Editing an antibody Fv against CcdA

The target is a bacterial protein annotated as cytochrome C biogenesis protein CcdA. Its site combines largely polar helical surfaces, strands bearing aromatic side chains, and a loop that offers backbone hydrogen-bonding groups and a glutamate.

Target sequence: MKDAIIVFVTTASKKEAQNIAKILLQEKLAACAQILPQMESFYMWQGKIQRDKEFLMLIKSRKKLFLKLEKTIQKHHAYETPQIVALPFAKASDSYLKWMTSCLASK

Starting Fv: VH: QVQLVQSGAEVKKPGASVKVSCKASGYTSTNYSIHWVRQAPGQGLEWMGTIKFSTGVTNYAQKFQGRVSMTRDTSTSTVYMELSSLRYEDTAVYYCARTLRDRHGVPPSGGGLALAYWGQGTLVTVSS VL: QSVLTQPASVSGSPGQSITISCTGTSSDVIDFDYISWYQQHPGKAPKLMIYEVSKRASGVSSRFSGSKSGNTASLTISGLQAEDEADYYCFSWKFSNRSVFGGGTKLTVL

In silico complex, binder last:
């Protein structure tokens, strides 16, 4: 596997993240979906600094599945414009990449 | 100032379809969701479904799956809700409602899940 | 039958406090961290009062407050006034970007 990616997704609740994780695994669009503890998010909205509590997902997948992965997340995500951002693997162990290949859909 | 203006009242026969429009005005952003909520006479509010305006992605309540279709026209900032195979119990006021806008790529407050702006409602009467 | 259960009616006298409850039948379907509350006067569209359990919408009086405990959310109105007489609905986000309203509560000001 030469196109492995890690996808960052932010959700409003842990239950939302858990639901998305289960769906992505069931559809073989992710090899692993990790949900980090609650975080604080700061951003500007209507001229005021907002401070929200949110959850970050780390999703292990591959580039050729990204469009389907994104569409699936959008379908099940409450946000209008959720954070769905992918970074490529710079390096990974061969055994980890082999495991990911076995978990993911071929097309 | 955001306003949601809905199409006028309609009278339909059982078995027909109705298409209600909801036009956003006073604002040009495409980063919002429109929800459709109906209220039969003397009854409570019933959530029907949602459409993300920017992507066209929809989700419908199970009760309406197969009978409801939500679409949008980005050129006119308008959302449509079409309900087919109408029955007498579909007589209701149909509301469109808008969530608080998310900033692109930045997680919003949970306020983005709340219905902050409401249209005036469209009465659909199903009678023979 | 709603997954969110509200009392059909509540009443109170001017100046008193009242509480309207909203109880879920299953926590694996409803996210109680994202309960919102709507006020509806006869013939009018609903108005957002409270979101994320306890945050007031813009322009909403501090007499309105929200809370939750377990699978029950509560809307409290203090200093009850005649104009508070309306129908009140709780609303919750469900998983997979779906949502549900409670059955509604008629508040009568005596």
């Amino acid at each position: 596997m030469k196109d492995a990616i890690i996808v960052f997704v932010t959700t409003a609740s842990k239950k939302e993240a858990q639901n998305i994780a289960k769906i992505l695994l069931q559809e073989k669009l992710a090899a692993c979906a990790q949900i980090l503890p609650q975080m604080e998010s700061f951003y500007m909205w209507q001229g005021k600094i907002q401070r929200d509590k949110e959850f970050l997902m780390l999703i292990k997948s591959r580039k050729k599945l990204f469009l389907k992965l994104e569409k699936t997340i959008q379908k099940h995500h409450a946000y209008e414009t959720p954070q769905i951002v992918a970074l490529p693997f710079a390096k990974a162990s061969d055994s980890y990449l082999k495991w990911m290949t076995s978990c993911l859909a071929s097309k | 100032q955001v306003q949601l203006v809905q199409s006028g009242a309609e009278v339909k026969k059982p078995g027909a379809s109705v298409k209600v429009s909801c036009k956003a005005s006073g604002y040009t952003s495409t980063n919002y969701s429109i929800h459709w909520v109906r209220q039969a006479p003397g009854q409570g509010l019933e959530w029907m479904g949602t459409i993300k305006f920017s992507t066209g992605v929809t989700n419908y309540a199970q009760k309406f799956q197969g009978r409801v279709s939500m679409t949008r026209d980005t050129s006119t900032s308008t959302v449509y809700m079409e309900l087919s195979s109408l029955r007498y119990e579909d007589t209701a006021v149909y509301y469109c409602a808008r969530t608080l806008r998310d900033r692109h790529g930045v997680p919003p407050s949970g306020g983005g899940l709340a219905l902050a702006y409401w249209g005036q409602g469209t009465l659909v009467t199903v009678s023979s | 039958q709603s997954v969110l259960t509200q009392p059909a009616s509540v009443s109170g006298s001017p100046g008193q406090s009242i509480t309207i409850s909203c109880t879920g039948t299953s926590s694996d379907v409803i996210d109680f961290d994202y309960i919102s509350w709507y006020q509806q006067h006869p013939g009018k569209a609903p108005k957002l009062m409270i979101y994320e359990v306890s945050k007031r919408a813009s322009g909403v009086s501090s007499r309105f407050s929200g809370s939750k405990s377990g699978n029950t959310a509560s809307l409290t109105i203090s200093g009850l006034q005649a104009e508070d007489e309306a129908d009140y609905y709780c609303f919750s986000w469900k998983f997979s970007n779906r949502s549900v309203f409670g059955g509604g509560t008629k508040l009568t000001v005596l």

Every structure here is predicted, and every effect comes from comparing computed interfaces rather than from measurement. Numbering is sequential along each chain, and residues marked heavy-chain or light-chain belong to the binder. The parent sequence is the best design so far.

The first mutant carries heavy-chain L100V and light-chain W93K. Following these edits, the complex shows about the same predicted binding. Heavy-chain Leu100 has no stable contact, while light-chain Trp93 rests against target Glu16 and Ala78. The mutant cannot be placed reliably, so the tolerance for losing that ring is unexplained. The parent sequence stays.

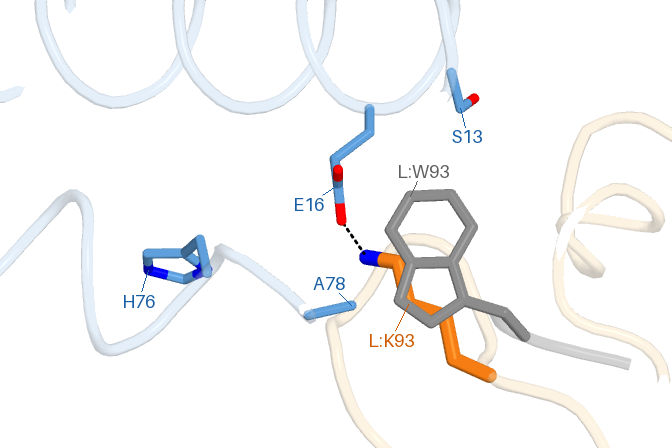
Light-chain W93K near target Glu16 and Ala78, with the old side chain gray, the new one orange and target residues blue. In every panel, a dashed line is a polar contact in that particular model; only those that persist from model to model count as bonds in the text.

Next come heavy-chain P108F and light-chain N97H: predicted binding worsens. Heavy-chain Pro108 only grazes target Tyr43 and Asp52, whereas light-chain Asn97 fits against target His76, His77 and Ala78. Either larger ring might crowd its site, but the new pose is too uncertain to tell. Both edits are dropped.

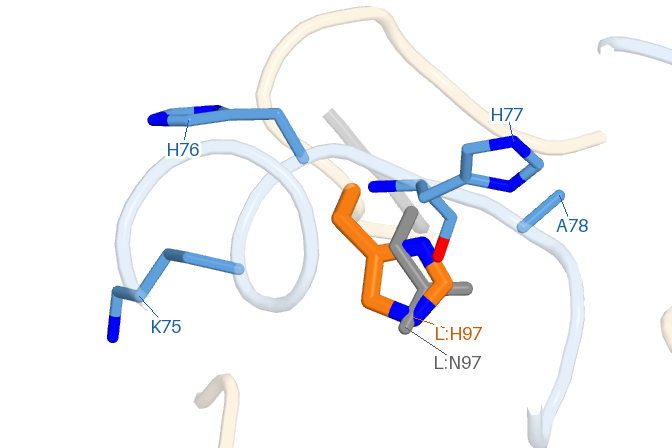
Light-chain N97H beside target His76, His77 and Ala78.

Heavy-chain D102R, H104W and P108T together seem to help predicted binding. In this third heavy-chain loop, Asp102 lies against target Tyr79 and hydrogen-bonds to the Glu80 backbone, while its replacement merely brushes target Trp45. Heavy-chain Trp104 trades histidine's faint contact with target Thr81 for packing against Trp45. Heavy-chain Thr108 forms a backbone hydrogen bond to target Tyr79 that proline does not make. These gains plausibly outweigh the losses, which include heavy-chain Asn59 packing against target Lys75. All three edits enter the parent sequence.

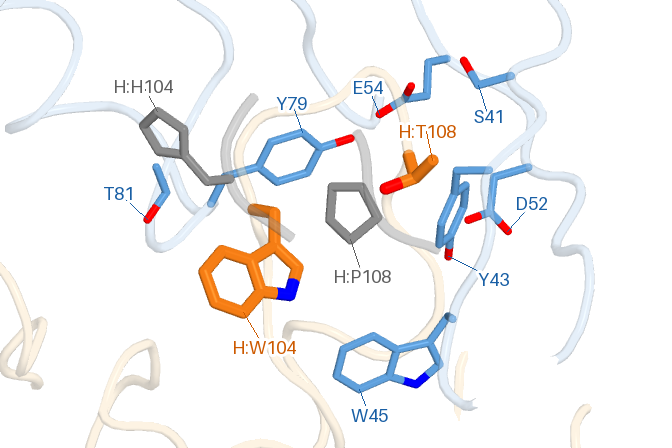
Heavy-chain P108T and H104W with target Tyr43, Trp45, Tyr79 and Thr81.

The mutant with heavy-chain R103S and light-chain S27Y and S96N is set against the parent sequence, and its predicted binding is far inferior. Heavy-chain Arg103 hardly reaches target Thr81, but the light-chain Ser27 backbone hydrogen-bonds to target Lys15, and light-chain Ser96 to target Asn19 and His76. Larger side chains may upset these bonds, though no dependable pose confirms it. The edits are discarded.

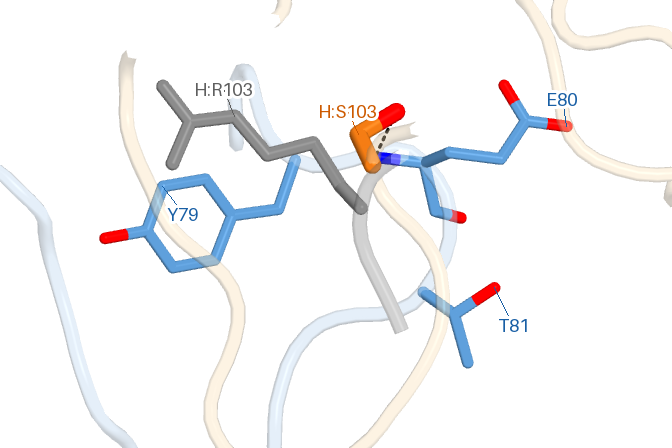
Heavy-chain R103S near target Tyr79, Glu80 and Thr81.

Heavy-chain S54R and L113A with light-chain F95S make predicted binding weaker. In the parent sequence, heavy-chain Ser54 hydrogen-bonds to target Glu80, heavy-chain Leu113 covers target Ala78, and light-chain Phe95 leans on target Asn19. The mutant's placement is uncertain, but shrinking two hydrophobic side chains may cost packing, and arginine may not fit where serine does. None is kept.

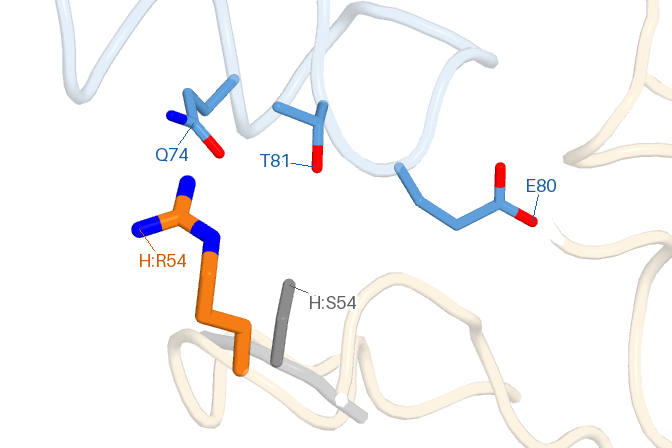
Heavy-chain S54R near target Gln74, Glu80 and Thr81.

Combining heavy-chain T55E, V57A and P107G with light-chain I30G yields a binder expected to grip far less firmly. Beforehand, heavy-chain Thr55 skims target Glu80, heavy-chain Val57 sits against target Gln74 and Lys75, and heavy-chain Pro107 meets target Ser41. The light-chain Ile30 backbone hydrogen-bonds to target Lys15. Without a reliable new pose, repulsion between glutamates, lost packing and loops loosened by glycine all remain possible causes. The parent sequence stands.

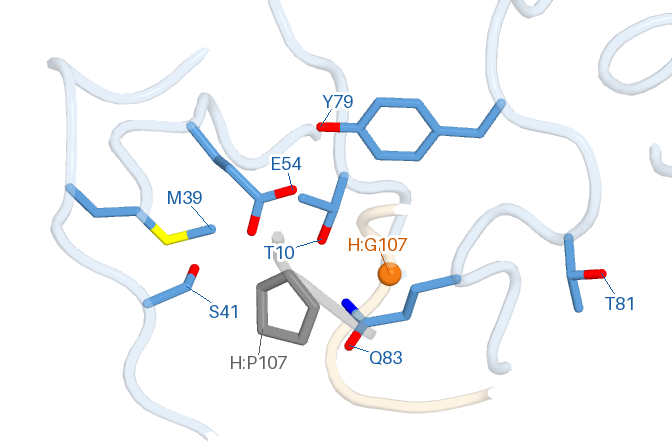
Heavy-chain P107G near target Ser41, Glu54 and Tyr79.

Following heavy-chain T99R, the complex shows improved predicted binding. Threonine makes no lasting contact, whereas arginine hydrogen-bonds to the backbone of target Ala78 and forms a salt bridge with Glu80. Its length and positive charge appear to suit a loop that presents a carbonyl close to a carboxylate. As the only edit, it earns the credit and is carried forward.

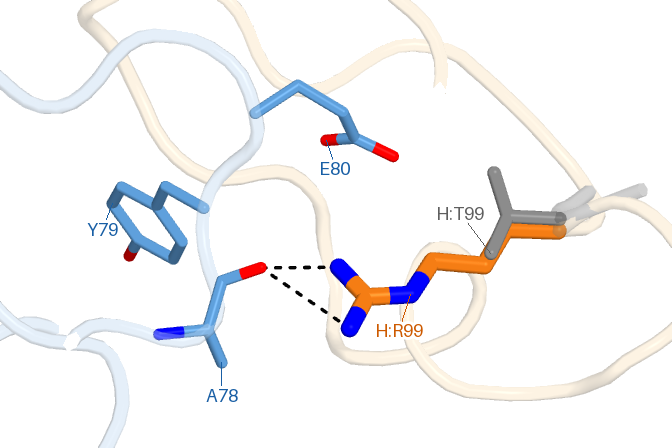
Heavy-chain T99R with target Ala78, Tyr79 and Glu80.

For heavy-chain R103P, predicted binding holds about level. Arginine's marginal contact with target Thr81 gives way to proline packing against target Tyr43 and Trp45. Proline's ring generally sits well on aromatic faces, yet the new contacts bring no clear gain here. The parent sequence is unchanged.

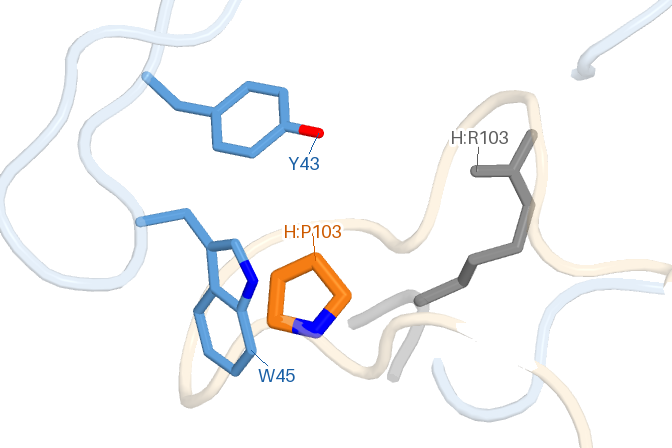
Heavy-chain R103P with target Tyr43 and Trp45, the old binder overlaid on the new pose.

Heavy-chain Y32W, R99W and P107D seem to hurt predicted binding. Heavy-chain Trp32, like tyrosine, just brushes target Glu80. Heavy-chain Trp99 loses arginine's salt bridge and hydrogen bond and only grazes target Ala78. Heavy-chain Asp107 gives up proline's faint contacts with target Ser41, Tyr43, Glu54 and Tyr79.

The pose also shifts: the heavy-chain Phe53 backbone hydrogen-bonds to target Glu80, heavy-chain Arg101 moves from target Trp45 to Tyr79, and heavy-chain Arg103 meets target Glu54. Losing heavy-chain Arg99 is a likely cause of the decline, though it is not isolated. The mutant is set aside.

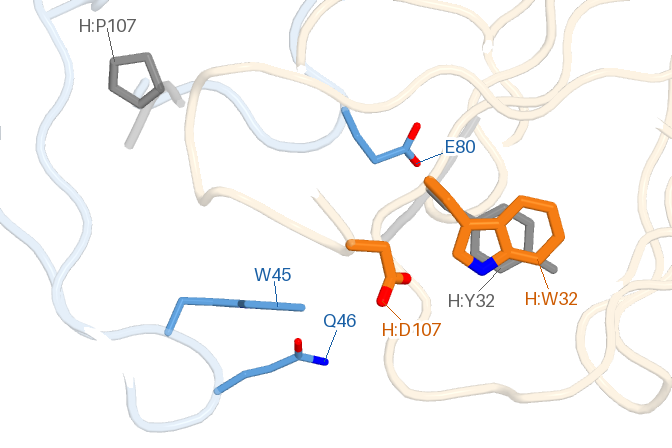
Heavy-chain P107D and Y32W with target Trp45, Gln46 and Glu80, the old binder overlaid on the new pose.

The heavy-chain N31R, T108P and S109G mutant, compared with the parent sequence, is inferior in modelled binding. Heavy-chain Asn31 hydrogen-bonds to target Thr81, and the heavy-chain Ser109 backbone to target Asp52. Heavy-chain Thr108 by now only skims target Tyr43 and Asp52. No trustworthy pose emerges, but arginine may overshoot asparagine's partner, and proline followed by glycine may reshape the loop. The edits are dropped.

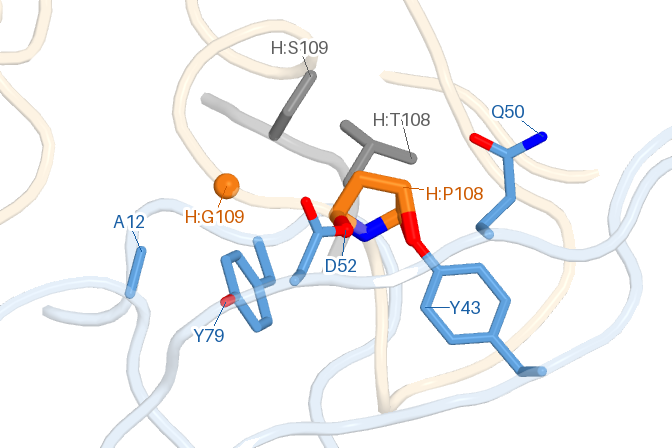
Heavy-chain T108P and S109G near target Tyr43, Asp52 and Tyr79.

Heavy-chain V106I and P107I make predicted binding essentially no different. Heavy-chain Ile106 loses valine's packing against target Tyr43, while heavy-chain Ile107 settles against target Tyr79, which proline only brushes. Light-chain Phe95 also gains contact with target Lys15. This looks like an even exchange of packing, and neither edit is retained.

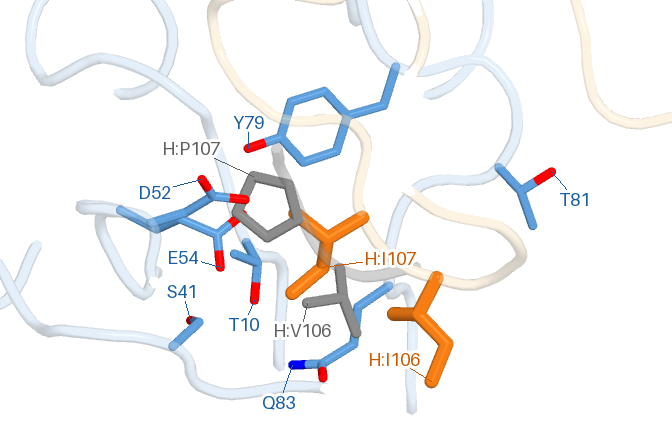
Heavy-chain P107I and V106I near target Ser41, Glu54 and Tyr79.

Heavy-chain Y32F, T55V and R103P with light-chain F95L yield a binder predicted to grip more firmly. Heavy-chain Phe32 keeps tyrosine's slight touch on target Glu80, and neighbouring heavy-chain Ser33 now packs against that glutamate. Heavy-chain Val55 just reaches target Gln74, where threonine has no steady partner. Heavy-chain Pro103 leaves arginine's faint contact with target Thr81 for the Tyr43 ring. Light-chain Leu95 spans target Lys15 and Asn19, whereas phenylalanine rests on Asn19.

Since R103P alone is neutral, the gain presumably needs one or more of the other edits. All four are carried forward.

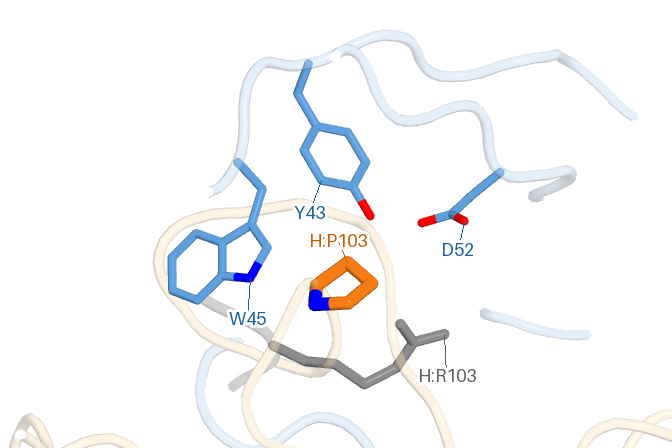
Heavy-chain R103P with target Tyr43, Trp45 and Asp52, the old binder overlaid on the new pose.

Following heavy-chain T58N, the complex shows little change in predicted binding. Both residues hydrogen-bond to target Lys75 through their own backbone, which may explain why the swap matters little. Heavy-chain Ser109 adds a hydrogen bond to target Asp52 without evident benefit. The parent sequence stays.

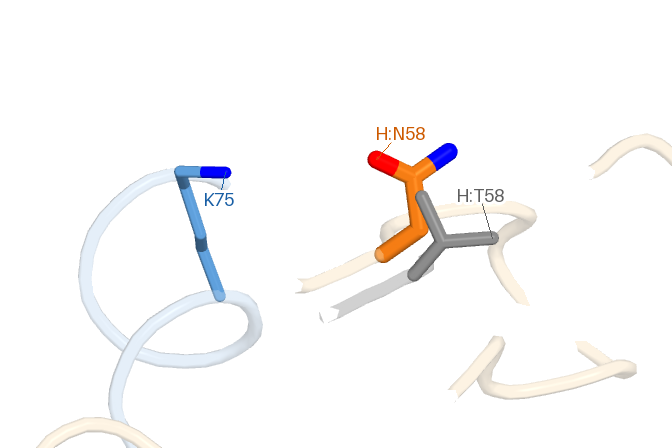
Heavy-chain T58N beside target Lys75.

With heavy-chain R99V and R102L, predicted binding worsens. Heavy-chain Leu102 packs against target Trp45 and makes a backbone hydrogen bond to it, where arginine only grazes Trp45 and Gln50. Heavy-chain Val99, short and uncharged, loses the bonds to target Ala78 and Glu80. That loss probably dominates, in line with the other residues tried there. Neither edit is kept.

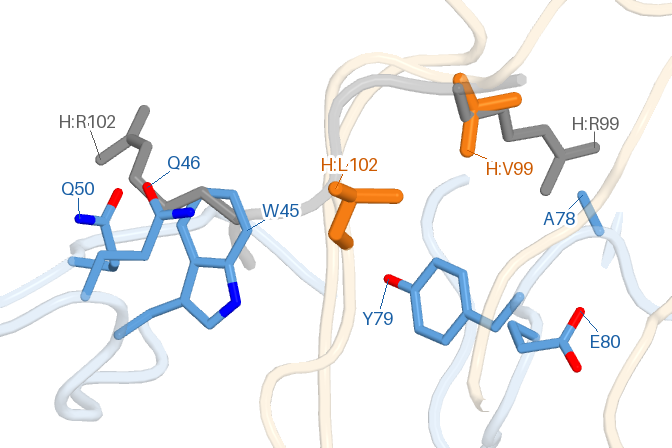
Heavy-chain R102L and R99V with target Trp45, Gln50, Ala78 and Glu80.

Heavy-chain P107F and light-chain I30V seem to help predicted binding. Neither new residue holds a steady contact; beforehand, heavy-chain Pro107 has none and light-chain Ile30 only brushes target Lys15. The pose shifts, so that heavy-chain Ser33 makes a backbone hydrogen bond to target Glu80 and heavy-chain Arg99 packs against it, while heavy-chain Lys52 stops doing so. Light-chain Asp31 exchanges its hydrogen bond to target Ser13 for packing against Lys15, and light-chain Tyr34 loses its bond to the target Ala12 backbone. The benefit appears indirect, and both edits are kept.

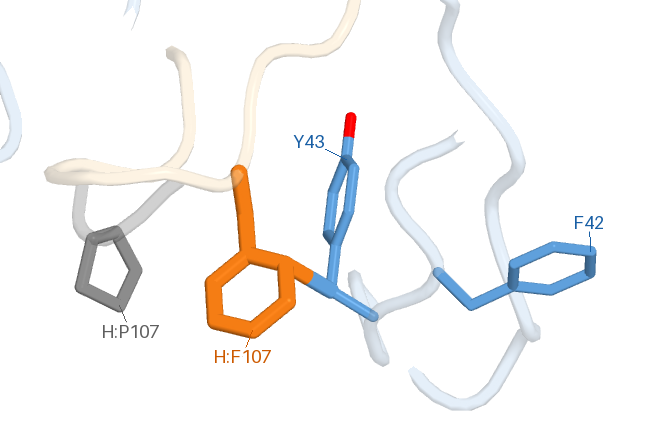
Heavy-chain P107F with target Phe42 and Tyr43, the old binder overlaid on the new pose.

This mutant is the best overall, with predicted binding far better than that of the starting Fv. It carries heavy-chain Y32F, T55V, T99R, D102R, R103P, H104W, P107F and P108T, and light-chain I30V and F95L.

Final Fv: VH: QVQLVQSGAEVKKPGASVKVSCKASGYTSTNFSIHWVRQAPGQGLEWMGTIKFSVGVTNYAQKFQGRVSMTRDTSTSTVYMELSSLRYEDTAVYYCARRLRRPWGVFTSGGGLALAYWGQGTLVTVSS VL: QSVLTQPASVSGSPGQSITISCTGTSSDVVDFDYISWYQQHPGKAPKLMIYEVSKRASGVSSRFSGSKSGNTASLTISGLQAEDEADYYCFSWKLSNRSVFGGGTKLTVL

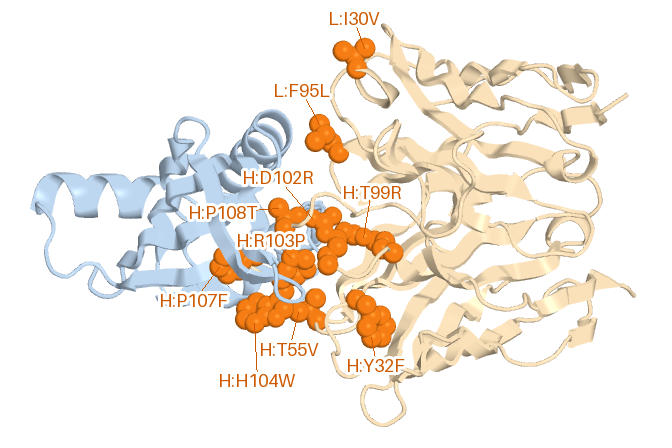
The final complex, with the target pale blue, the binder pale orange and side chains that differ from the start as orange spheres.

The predictions favor a binder centred on the target loop from His77 to Thr81. The clearest preference is a long, positive side chain at heavy-chain position 99, where arginine reaches target Glu80 and the Ala78 backbone. Around it, small polar heavy-chain Asn31 and Ser33 bond to target Thr81 and Glu80, and heavy-chain Lys52 bonds to the target backbone at Gln74, His77 and Tyr79. Hydrophobic heavy-chain Leu113 and light-chain Trp93 cover target Ala78, and heavy-chain Thr108 meets target Tyr79.

On the flanks, where the evidence comes mostly from combined edits, the models favor compact nonpolar residues: heavy-chain Pro103 against target Tyr43 and Trp45, heavy-chain Val55 and Val57 against target Gln74, and light-chain Leu95 against target Glu16 and Asn19. Small polar light-chain Ser96 and Asn97 supply hydrogen bonds around target Asn19 and Lys75 to His77.

The predictions argue against replacing heavy-chain Arg99 with a hydrophobic residue and, less certainly, against enlarging heavy-chain Asn31 or Ser54 or light-chain Ser96 or Asn97. Mutants that cut packing residues down to alanine, serine or glycine also fare poorly. An added contact does not by itself ensure better predicted binding, so each edit is best judged across the whole interface.